# Nanobody design against a bacterial cupin domain-containing protein

The target was a bacterial cupin domain-containing protein.

Target sequence: MPLLHATDHQSFDIPGTRFTGLAAPSRGASETATWRLNVQPGTAGTPHRVTREEIFVALSGTAQATLNGEVLDIPAGDTLIVPASSTFALANPYDAPFEAIAIFPVGGEFVVGDAAPFTLPWAR

Starting nanobody (both chains numbered sequentially): QVQLVESGGGLVQAGGSLRLSCAASGSLKDFYQLGWYRQAPGKQREVVATSFYDLFTSYADSVKGRFTISRDNDKNTVDLQMNNLKPEDTADYYCRAMKVRGGDNIKEYWGQGTQVTVSS

The two are predicted to dock like this:
């Protein structure tokens, strides 16, 4: 079914951040995965590397990205392109929640520390 | 500062099981990655298993299907269940915990290790 209902979305939580899966292979998308993220005030970003290009479309609040060592603010309305093989962390040191849509190719992987690359649970 | 203390190592025959436990002196909730590493005599330390928060786990190819990492945030422990042990699993096993200090600064903590010997 090409229309995915909001009542069927699945959320995944880590301290300070909620990920809500939207489109993914398990839900019928063959080429592009998408998810929503909500990053609460004071949340530190986890350093990681992406194997494919990842795009963030900021909807509300402001986040602070560290992209290949460079620090950038992402206010609502802005779009961030995270190139493949980039090192990236997304934090919210500000006082309002940050919301964004993330867009990532199916088959893209996440690398944290020494772990083997893996597909994000909300993008499967 | 968090201290990590491993336990559960020992001598076991091939095909046997052991459960290693890593007790932390403080909360593990904010550590984005917890892991077990091992170092055999004369070899470099290698990753065995990792846990990204409570969301997913990753394993070295040599231990997939035999080892299981788990964490208990209430007890501040991270365990490694090792089944179907082989002589090549003989090593010192170390617990590691990693968290972010700010930006891309990382703070990591290591345990002192526990010895596992698997006899043939």
């Amino acid at each position: 079914m090409p229309l995915l209902h909001a009542t069927d979305h699945q959320s995944f939580d880590i301290p300070g951040t909620r990920f809500t899966g939207l489109a993914a292979p398990s839900r019928g998308a063959s080429e592009t995965a998408t998810w929503r993220l909500n990053v609460q005030p004071g949340t530190a970003g986890t350093p990681h590397r992406v194997t494919r290009e990842e795009i963030f479309v900021a909807l509300s609040g402001t986040a602070q990205a560290t992209l290949n060592g460079e620090v950038l603010d992402i206010p609502a309305g802005d779009t961030l392109i995270v190139p493949a093989s980039s090192t990236f962390a997304l934090a919210n040191p500000y006082d309002a929640p940050f919301e964004a849509i993330a867009i990532f190719p199916v088959g893209g992987e996440f690398v944290v520390g020494d772990a083997a690359p893996f597909t994000l649970p909300w993008a499967r | 500062q968090v201290q990590l203390v491993e336990s559960g190592g020992g001598l076991v025959q091939a095909g046997g099981s052991l459960r290693l436990s890593c007790a932390a002196s403080g909360s593990l909730k904010d550590f984005y990655q917890l892991g077990w590493y091992r170092q055999a005599p004369g070899k470099q330390r290698e990753v065995v298993a990792t846990s990204f928060y409570d969301l997913f786990t990753s394993y070295a190819d040599s231990v997939k299907g035999r080892f299981t990492i788990s964490r208990d945030n209430d007890k501040n422990t991270v365990d490694l269940q090792m089944n179907n042990l082989k002589p090549e699993d003989t090593a010192d096993y170390y617990c590691r915990a990693m968290k972010v200090r700010g930006g891309d600064n990382i703070k990591e903590y290591w345990g002192q290790g526990t010895q596992v010997t698997v006899s043939s």

All structures and binding outcomes here are computed predictions, and none was measured experimentally.

## CDR2 and its neighbours

The first step was F52M in the binder's CDR2, where F52 lay against target V112. Our model estimated that the edit greatly diminished binding, so the starting design remained the current lead. M52 touched V112 and F118, while binder Y53 gained a hydrogen bond to target T46 and binder Q33 lost one to the V112 backbone. Flexible methionine may have supported this hydrophobic patch less well.

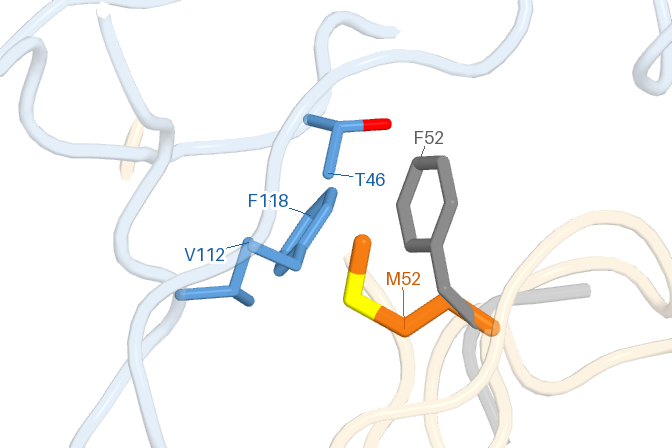
F52M near target T46, V112 and F118, with the old side chain gray, the new one orange and target residues blue. Dashes in these pictures mark polar contacts in a single prediction; the text goes by what most predictions agree on, which may be fewer bonds.

F56E replaced a CDR2 ring that rested on target F118. The predicted change in binding was an increase, and the edit was carried forward. E56 kept the F118 contact and formed a salt bridge with target R124, a charge pairing unavailable to phenylalanine and the likely source of the gain.

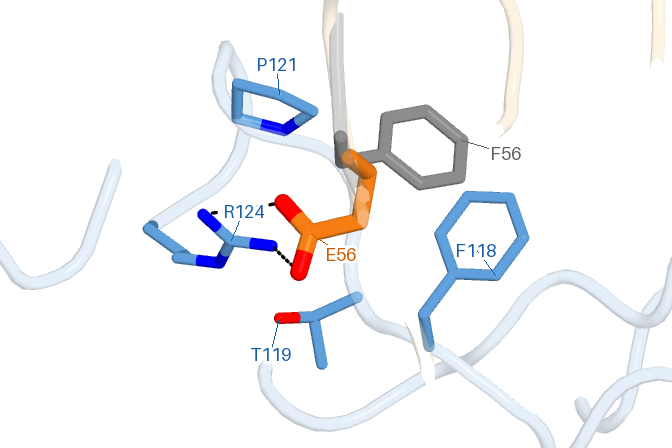
F56E with target F118, T119, P121 and R124.

The next step combined L55I in CDR2 with M98R in CDR3. L55 contacted target I14 and W122, while M98 had no persistent partner. With both introduced, binding was expected to stay about the same, and neither was kept. I55 retained both contacts and added P121, whereas R98 only grazed target G113 and D114. One branched hydrophobic residue apparently served much like the other.

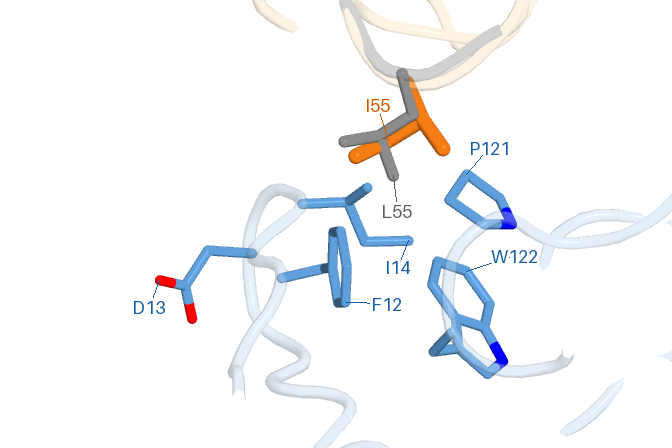
L55I with target I14, P121 and W122.

F52Y and Y53Q were made together in CDR2. In the current lead, F52 touched target V112 and F118, and Y53 lay against target I14 and P15. Our model estimated that the pair sharply diminished binding. Y52 held the same partners, but Q53 reached only I14. Poorer coverage of the nonpolar I14–P15 surface was a plausible cause, although the added hydroxyl at position 52 could also have contributed.

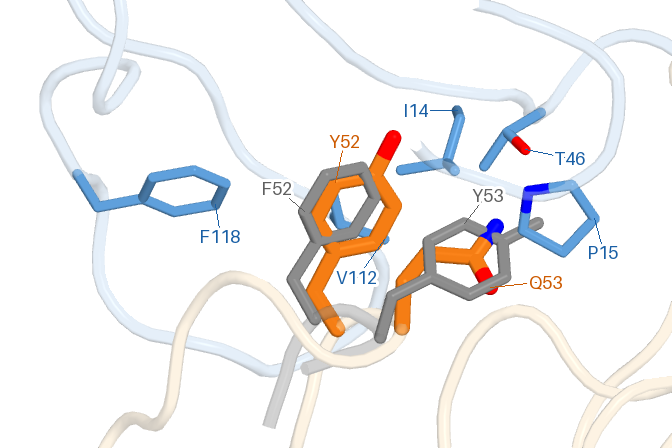
F52Y and Y53Q with target I14, P15, V112 and F118.

Y53M changed only the tyrosine covering target I14 and P15. The predicted effect on binding was a large decrease. M53 still touched both residues, so no lost partner explained the result. A broad ring probably fitted this surface better than a thin chain, as aromatic faces often stack well against proline.

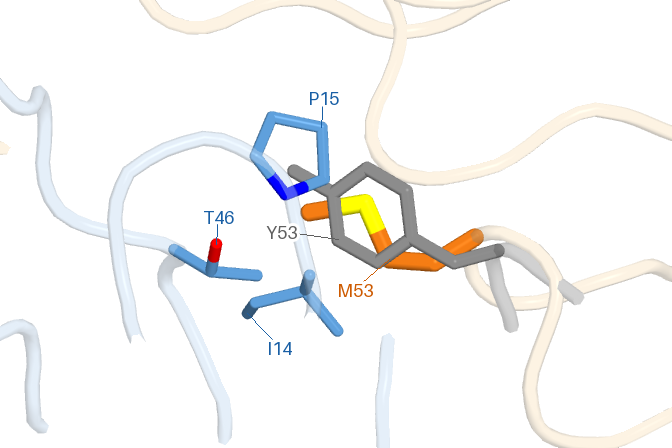
Y53M with target I14, P15 and T46.

In CDR1, Q33L replaced a glutamine that touched target V112 and hydrogen-bonded to its backbone. With leucine there, binding was predicted to remain similar, and the current lead stood. L33 kept the contact without the hydrogen bond. That bond therefore appeared dispensable, and its loss alone was unlikely to explain the F52M result.

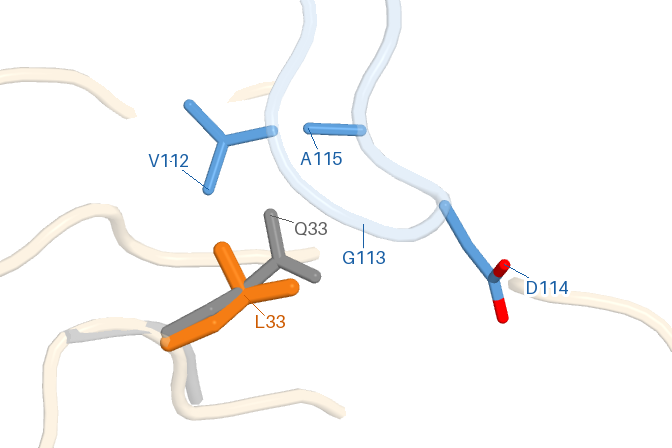
Q33L with target V112, G113, D114 and A115.

T50W and Y59W placed two tryptophans in CDR2, where T50 sat against target A115 and Y59 brushed target A116. Our model estimated that binding fell steeply. W50 touched A115 and F118, and W59 had no lasting contact. Binder Q33 lost both its hydrogen bond and its packing with V112, while binder Y53 gained a hydrogen bond to T46. The bulk of W50 may have displaced its neighbours, but neither edit was tested alone.

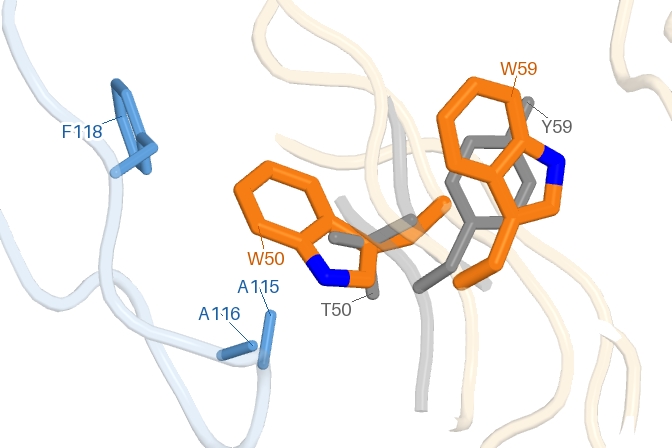
T50W and Y59W with target A115, A116 and F118.

## CDR3 and the edge of CDR2

The following step paired T57K, at a CDR2 position facing no regular target partner, with V100A, at a CDR3 position touching target A44. The computed change in binding was an increase, and both edits entered the current lead. K57 also stayed clear of the target. A100 lightly touched the loop from A44 to P47, and binder F52 gained contact with target T46. A smaller residue may have let the surfaces settle together, though the contacts did not show which edit mattered.

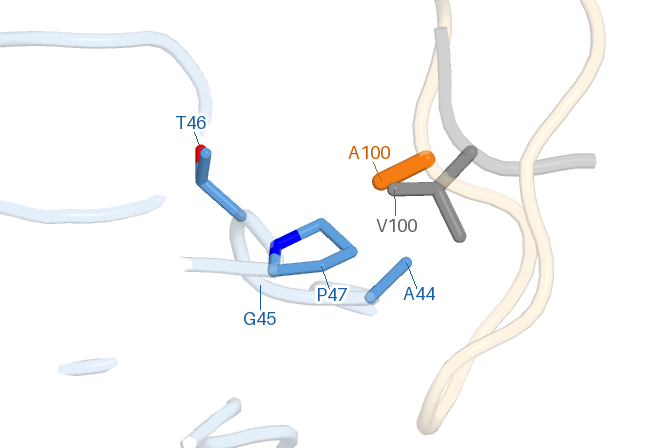
V100A with target A44, G45, T46 and P47.

G103N and N105M altered two CDR3 residues with only glancing contacts: G103 with target A44, P47, T66 and A89, and N105 with P47. With these edits, binding was expected to change little, and they were not retained. N103 skimmed target Q64, T66 and V71, M105 still grazed P47, and binder D104 settled against T66. The new side chains probably buried too little surface to matter.

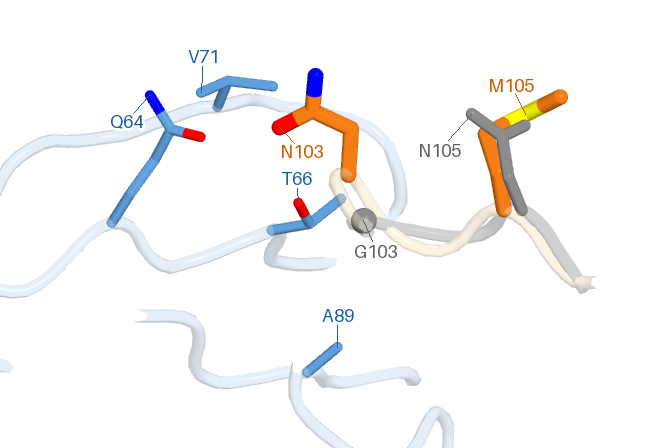
G103N and N105M with target Q64, T66, V71 and A89.

G103S was then combined with D104Q, replacing the same glycine and an aspartate that loosely touched target T66, G69 and T87. Our model estimated that binding was essentially unchanged, so the current lead stayed. S103 hydrogen-bonded to target Q64 and T66, and Q104 lay against T66 and V71. Binder G102 gained a backbone hydrogen bond with target G45 and binder A100 moved closer to A44, but binder F52 lost T46. The new polar bonds may merely have replaced bonds to water.

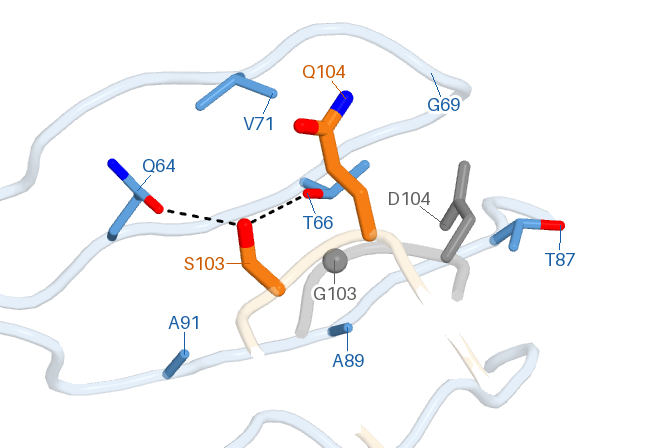
G103S and D104Q with target Q64, T66 and V71.

## The aromatic residues of CDR1 and CDR2

F52I replaced the CDR2 ring that now touched target T46, V112 and F118. The predicted change in binding was negligible, and the edit was not adopted. I52 contacted V112, A115 and F118. Binder Q33 traded its V112 contacts for a hydrogen bond to D114, binder Y53 bonded to T46, and binder L55 reached P121. Position 52 thus did not seem to need a ring, and branched isoleucine may have filled the site more firmly than methionine.

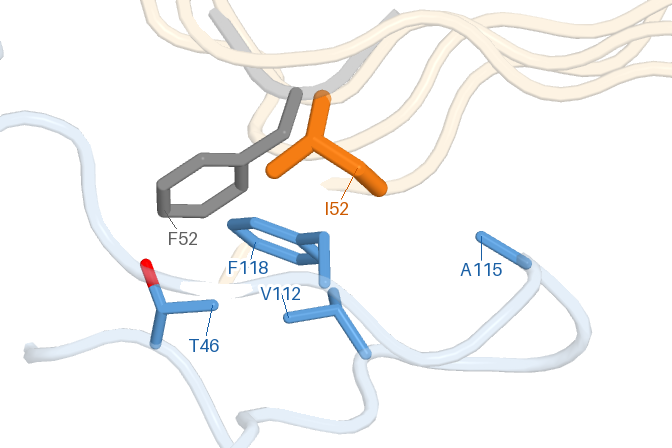
F52I with target T46, V112, A115 and F118.

Y32L in CDR1 came with G102A in CDR3. Y32 spanned target T46, P47 and V112, while G102 only brushed target A44. With both in place, binding was predicted to weaken greatly. L32 made faint contact with T46 and V112 and missed P47, A102 had no stable partner, and binder D104 gained contact with T66. Losing the ring that bridged two target loops was the likelier cause, although the edits were not separated.

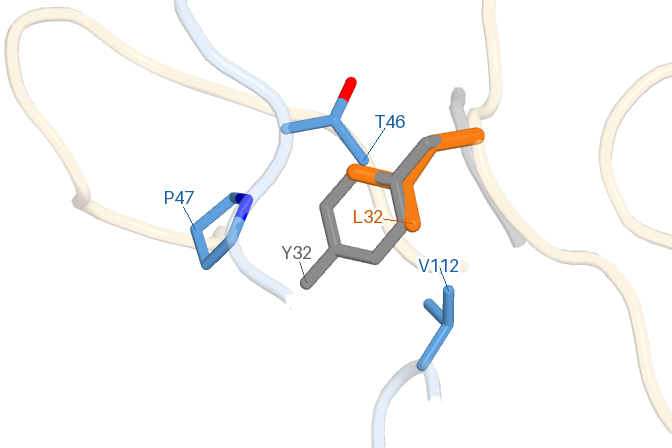
Y32L with target T46, P47 and V112.

Y53K put a lysine in place of the CDR2 tyrosine lying on target I14 and P15. Our model estimated that it severely diminished binding. K53 kept only I14. As with methionine and glutamine, a flexible chain seemed a poor substitute for the ring, and a charge beside this nonpolar surface may have added to the cost.

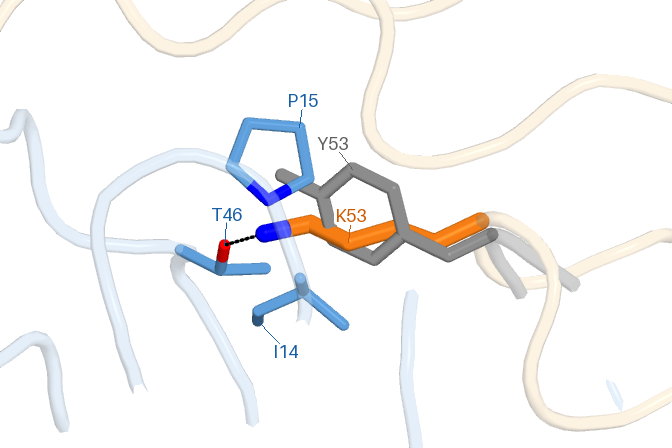
Y53K with target I14, P15 and T46.

## The CDR3 tip and positions in CDR1 and CDR2

G102S changed the CDR3 glycine that grazed target A44. The computed binding showed no clear change, and the edit was dropped. S102 had no consistent target contact, binder D104 gained T66, and binder F52 lost T46. This tolerance for a small side chain suggested that Y32L, more than G102A, had driven the earlier decline.

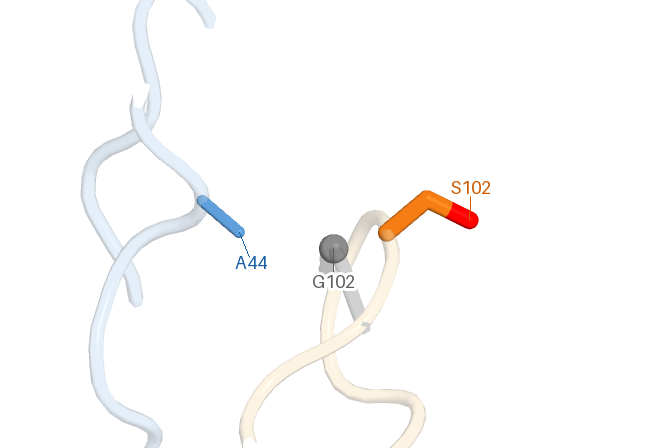
G102S with target A44.

R101L replaced a CDR3 arginine that also made only slight contact with target A44. With leucine introduced, binding was expected to stay about level, and the current lead was unchanged. L101 touched A44 just as lightly, suggesting that neither charge nor hydrophobicity counted for much at this peripheral position.

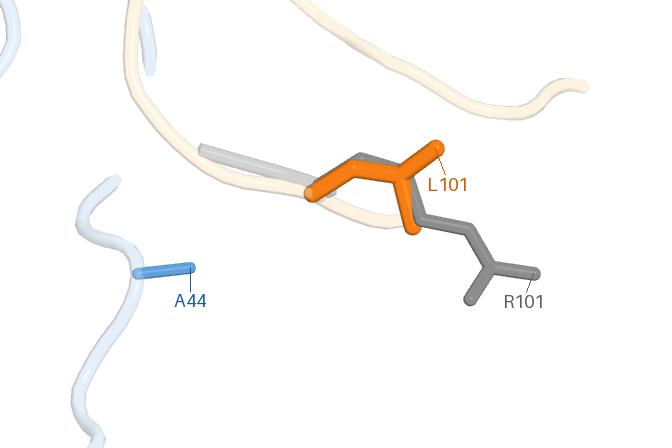
R101L with target A44.

Q33Y in CDR1 was paired with D104F in CDR3. Q33 touched target V112 and hydrogen-bonded to its backbone, while D104 loosely approached target T66, G69 and T87. Our model estimated that the pair boosted binding, and both edits joined the current lead. Y33 lay along V112, G113 and D114 and hydrogen-bonded to the D114 backbone. F104 covered P47, T66, T87, F88 and A89, while binder I106 lost its contact with P47. Both rings plausibly buried more surface than the polar residues had, and neither could be credited alone.

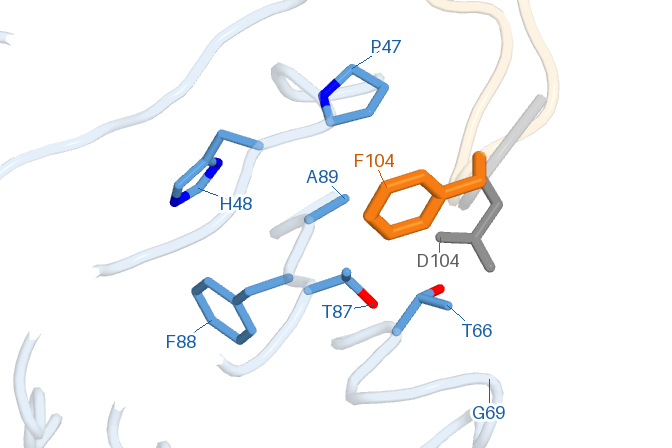
D104F with target P47, T66, T87, F88 and A89.

R101S and G102Q changed the two CDR3 residues that skimmed target A44. The predicted change in binding was minimal, and neither was carried forward. S101 still grazed A44, and Q102 hydrogen-bonded to the backbone of target G42. Binder F104 exchanged P47 and T87 for Q64 and A65, binder A100 drew nearer to A44, and binder F52 lost T46. These gains and losses may have cancelled out.

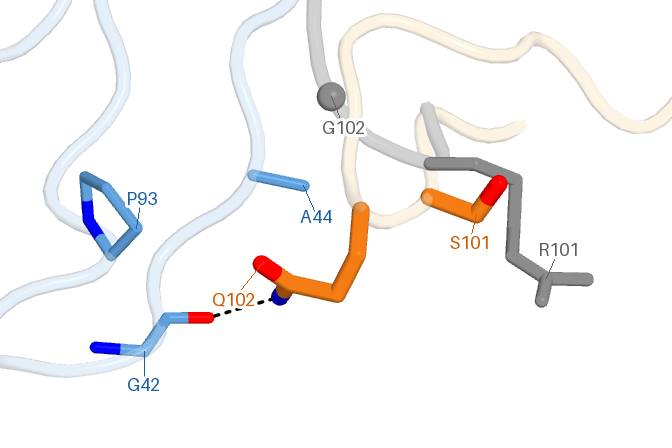
G102Q and R101S with target G42, A44 and P93.

Y53K was tried with R101Y, replacing the CDR2 ring on target I14 and P15 and the CDR3 arginine at the edge of target A44. With both introduced, binding was predicted to weaken markedly. K53 kept I14 and hydrogen-bonded to T46 but lost P15. Y101 made no sustained contact, and binder I106 regained P47. Since Y53K alone had also caused a large predicted loss, the missing ring was the probable cause.

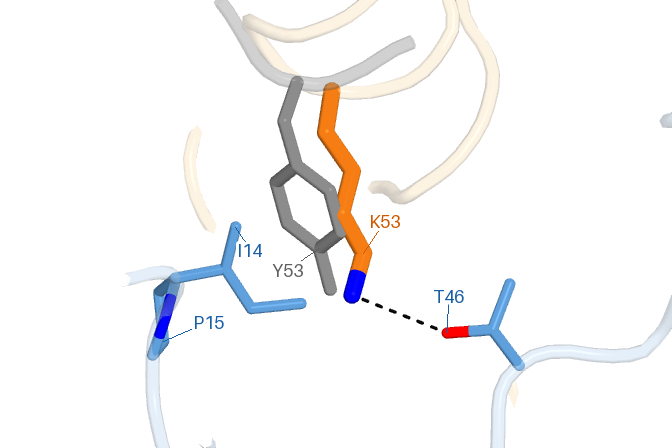
Y53K with target I14, P15 and T46.

## The resulting interface

The best design carried Q33Y, F56E, T57K, V100A and D104F. It was predicted to bind far better than the starting nanobody, with a confidently modelled interface.

Final sequence: QVQLVESGGGLVQAGGSLRLSCAASGSLKDFYYLGWYRQAPGKQREVVATSFYDLEKSYADSVKGRFTISRDNDKNTVDLQMNNLKPEDTADYYCRAMKARGGFNIKEYWGQGTQVTVSS

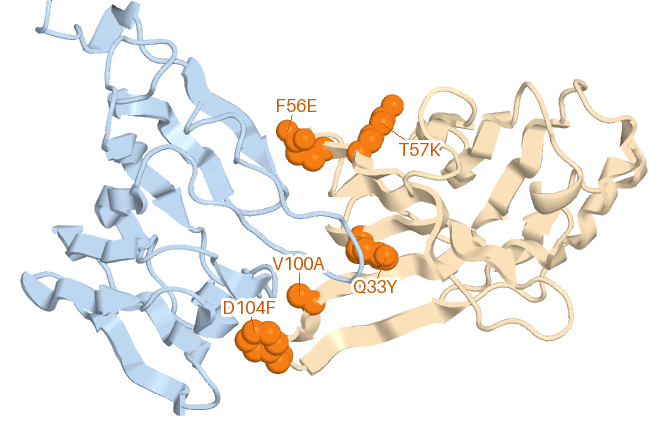
The whole final complex, with the target pale blue, the binder pale orange and side chains that differ from the start as orange spheres.

The predictions favored an interface centred on the target loop from V112 to F118. Binder Y37 and R96 engaged D114 through a hydrogen bond and a salt bridge, and S58 bonded to the A116 backbone, though none of these was varied. Around them, the model favored aromatic rings at binder position 53, over I14 and P15, and probably at 32, across T46, P47 and V112. It also favored Y33 and F104 as a pair, with F104 covering P47 and the strands carrying T66 and T87 to A89.

Binder position 52 suited phenylalanine or isoleucine against V112 and F118, position 55 a branched hydrophobic residue beside I14 and W122, and position 56 a glutamate facing R124. A small residue at 100 was favored together with K57. The predictions argued against flexible replacements for Y53, methionine at 52 and tryptophans at 50 and 59 together, and they showed no net benefit from extra hydrogen bonds at the CDR3 tip.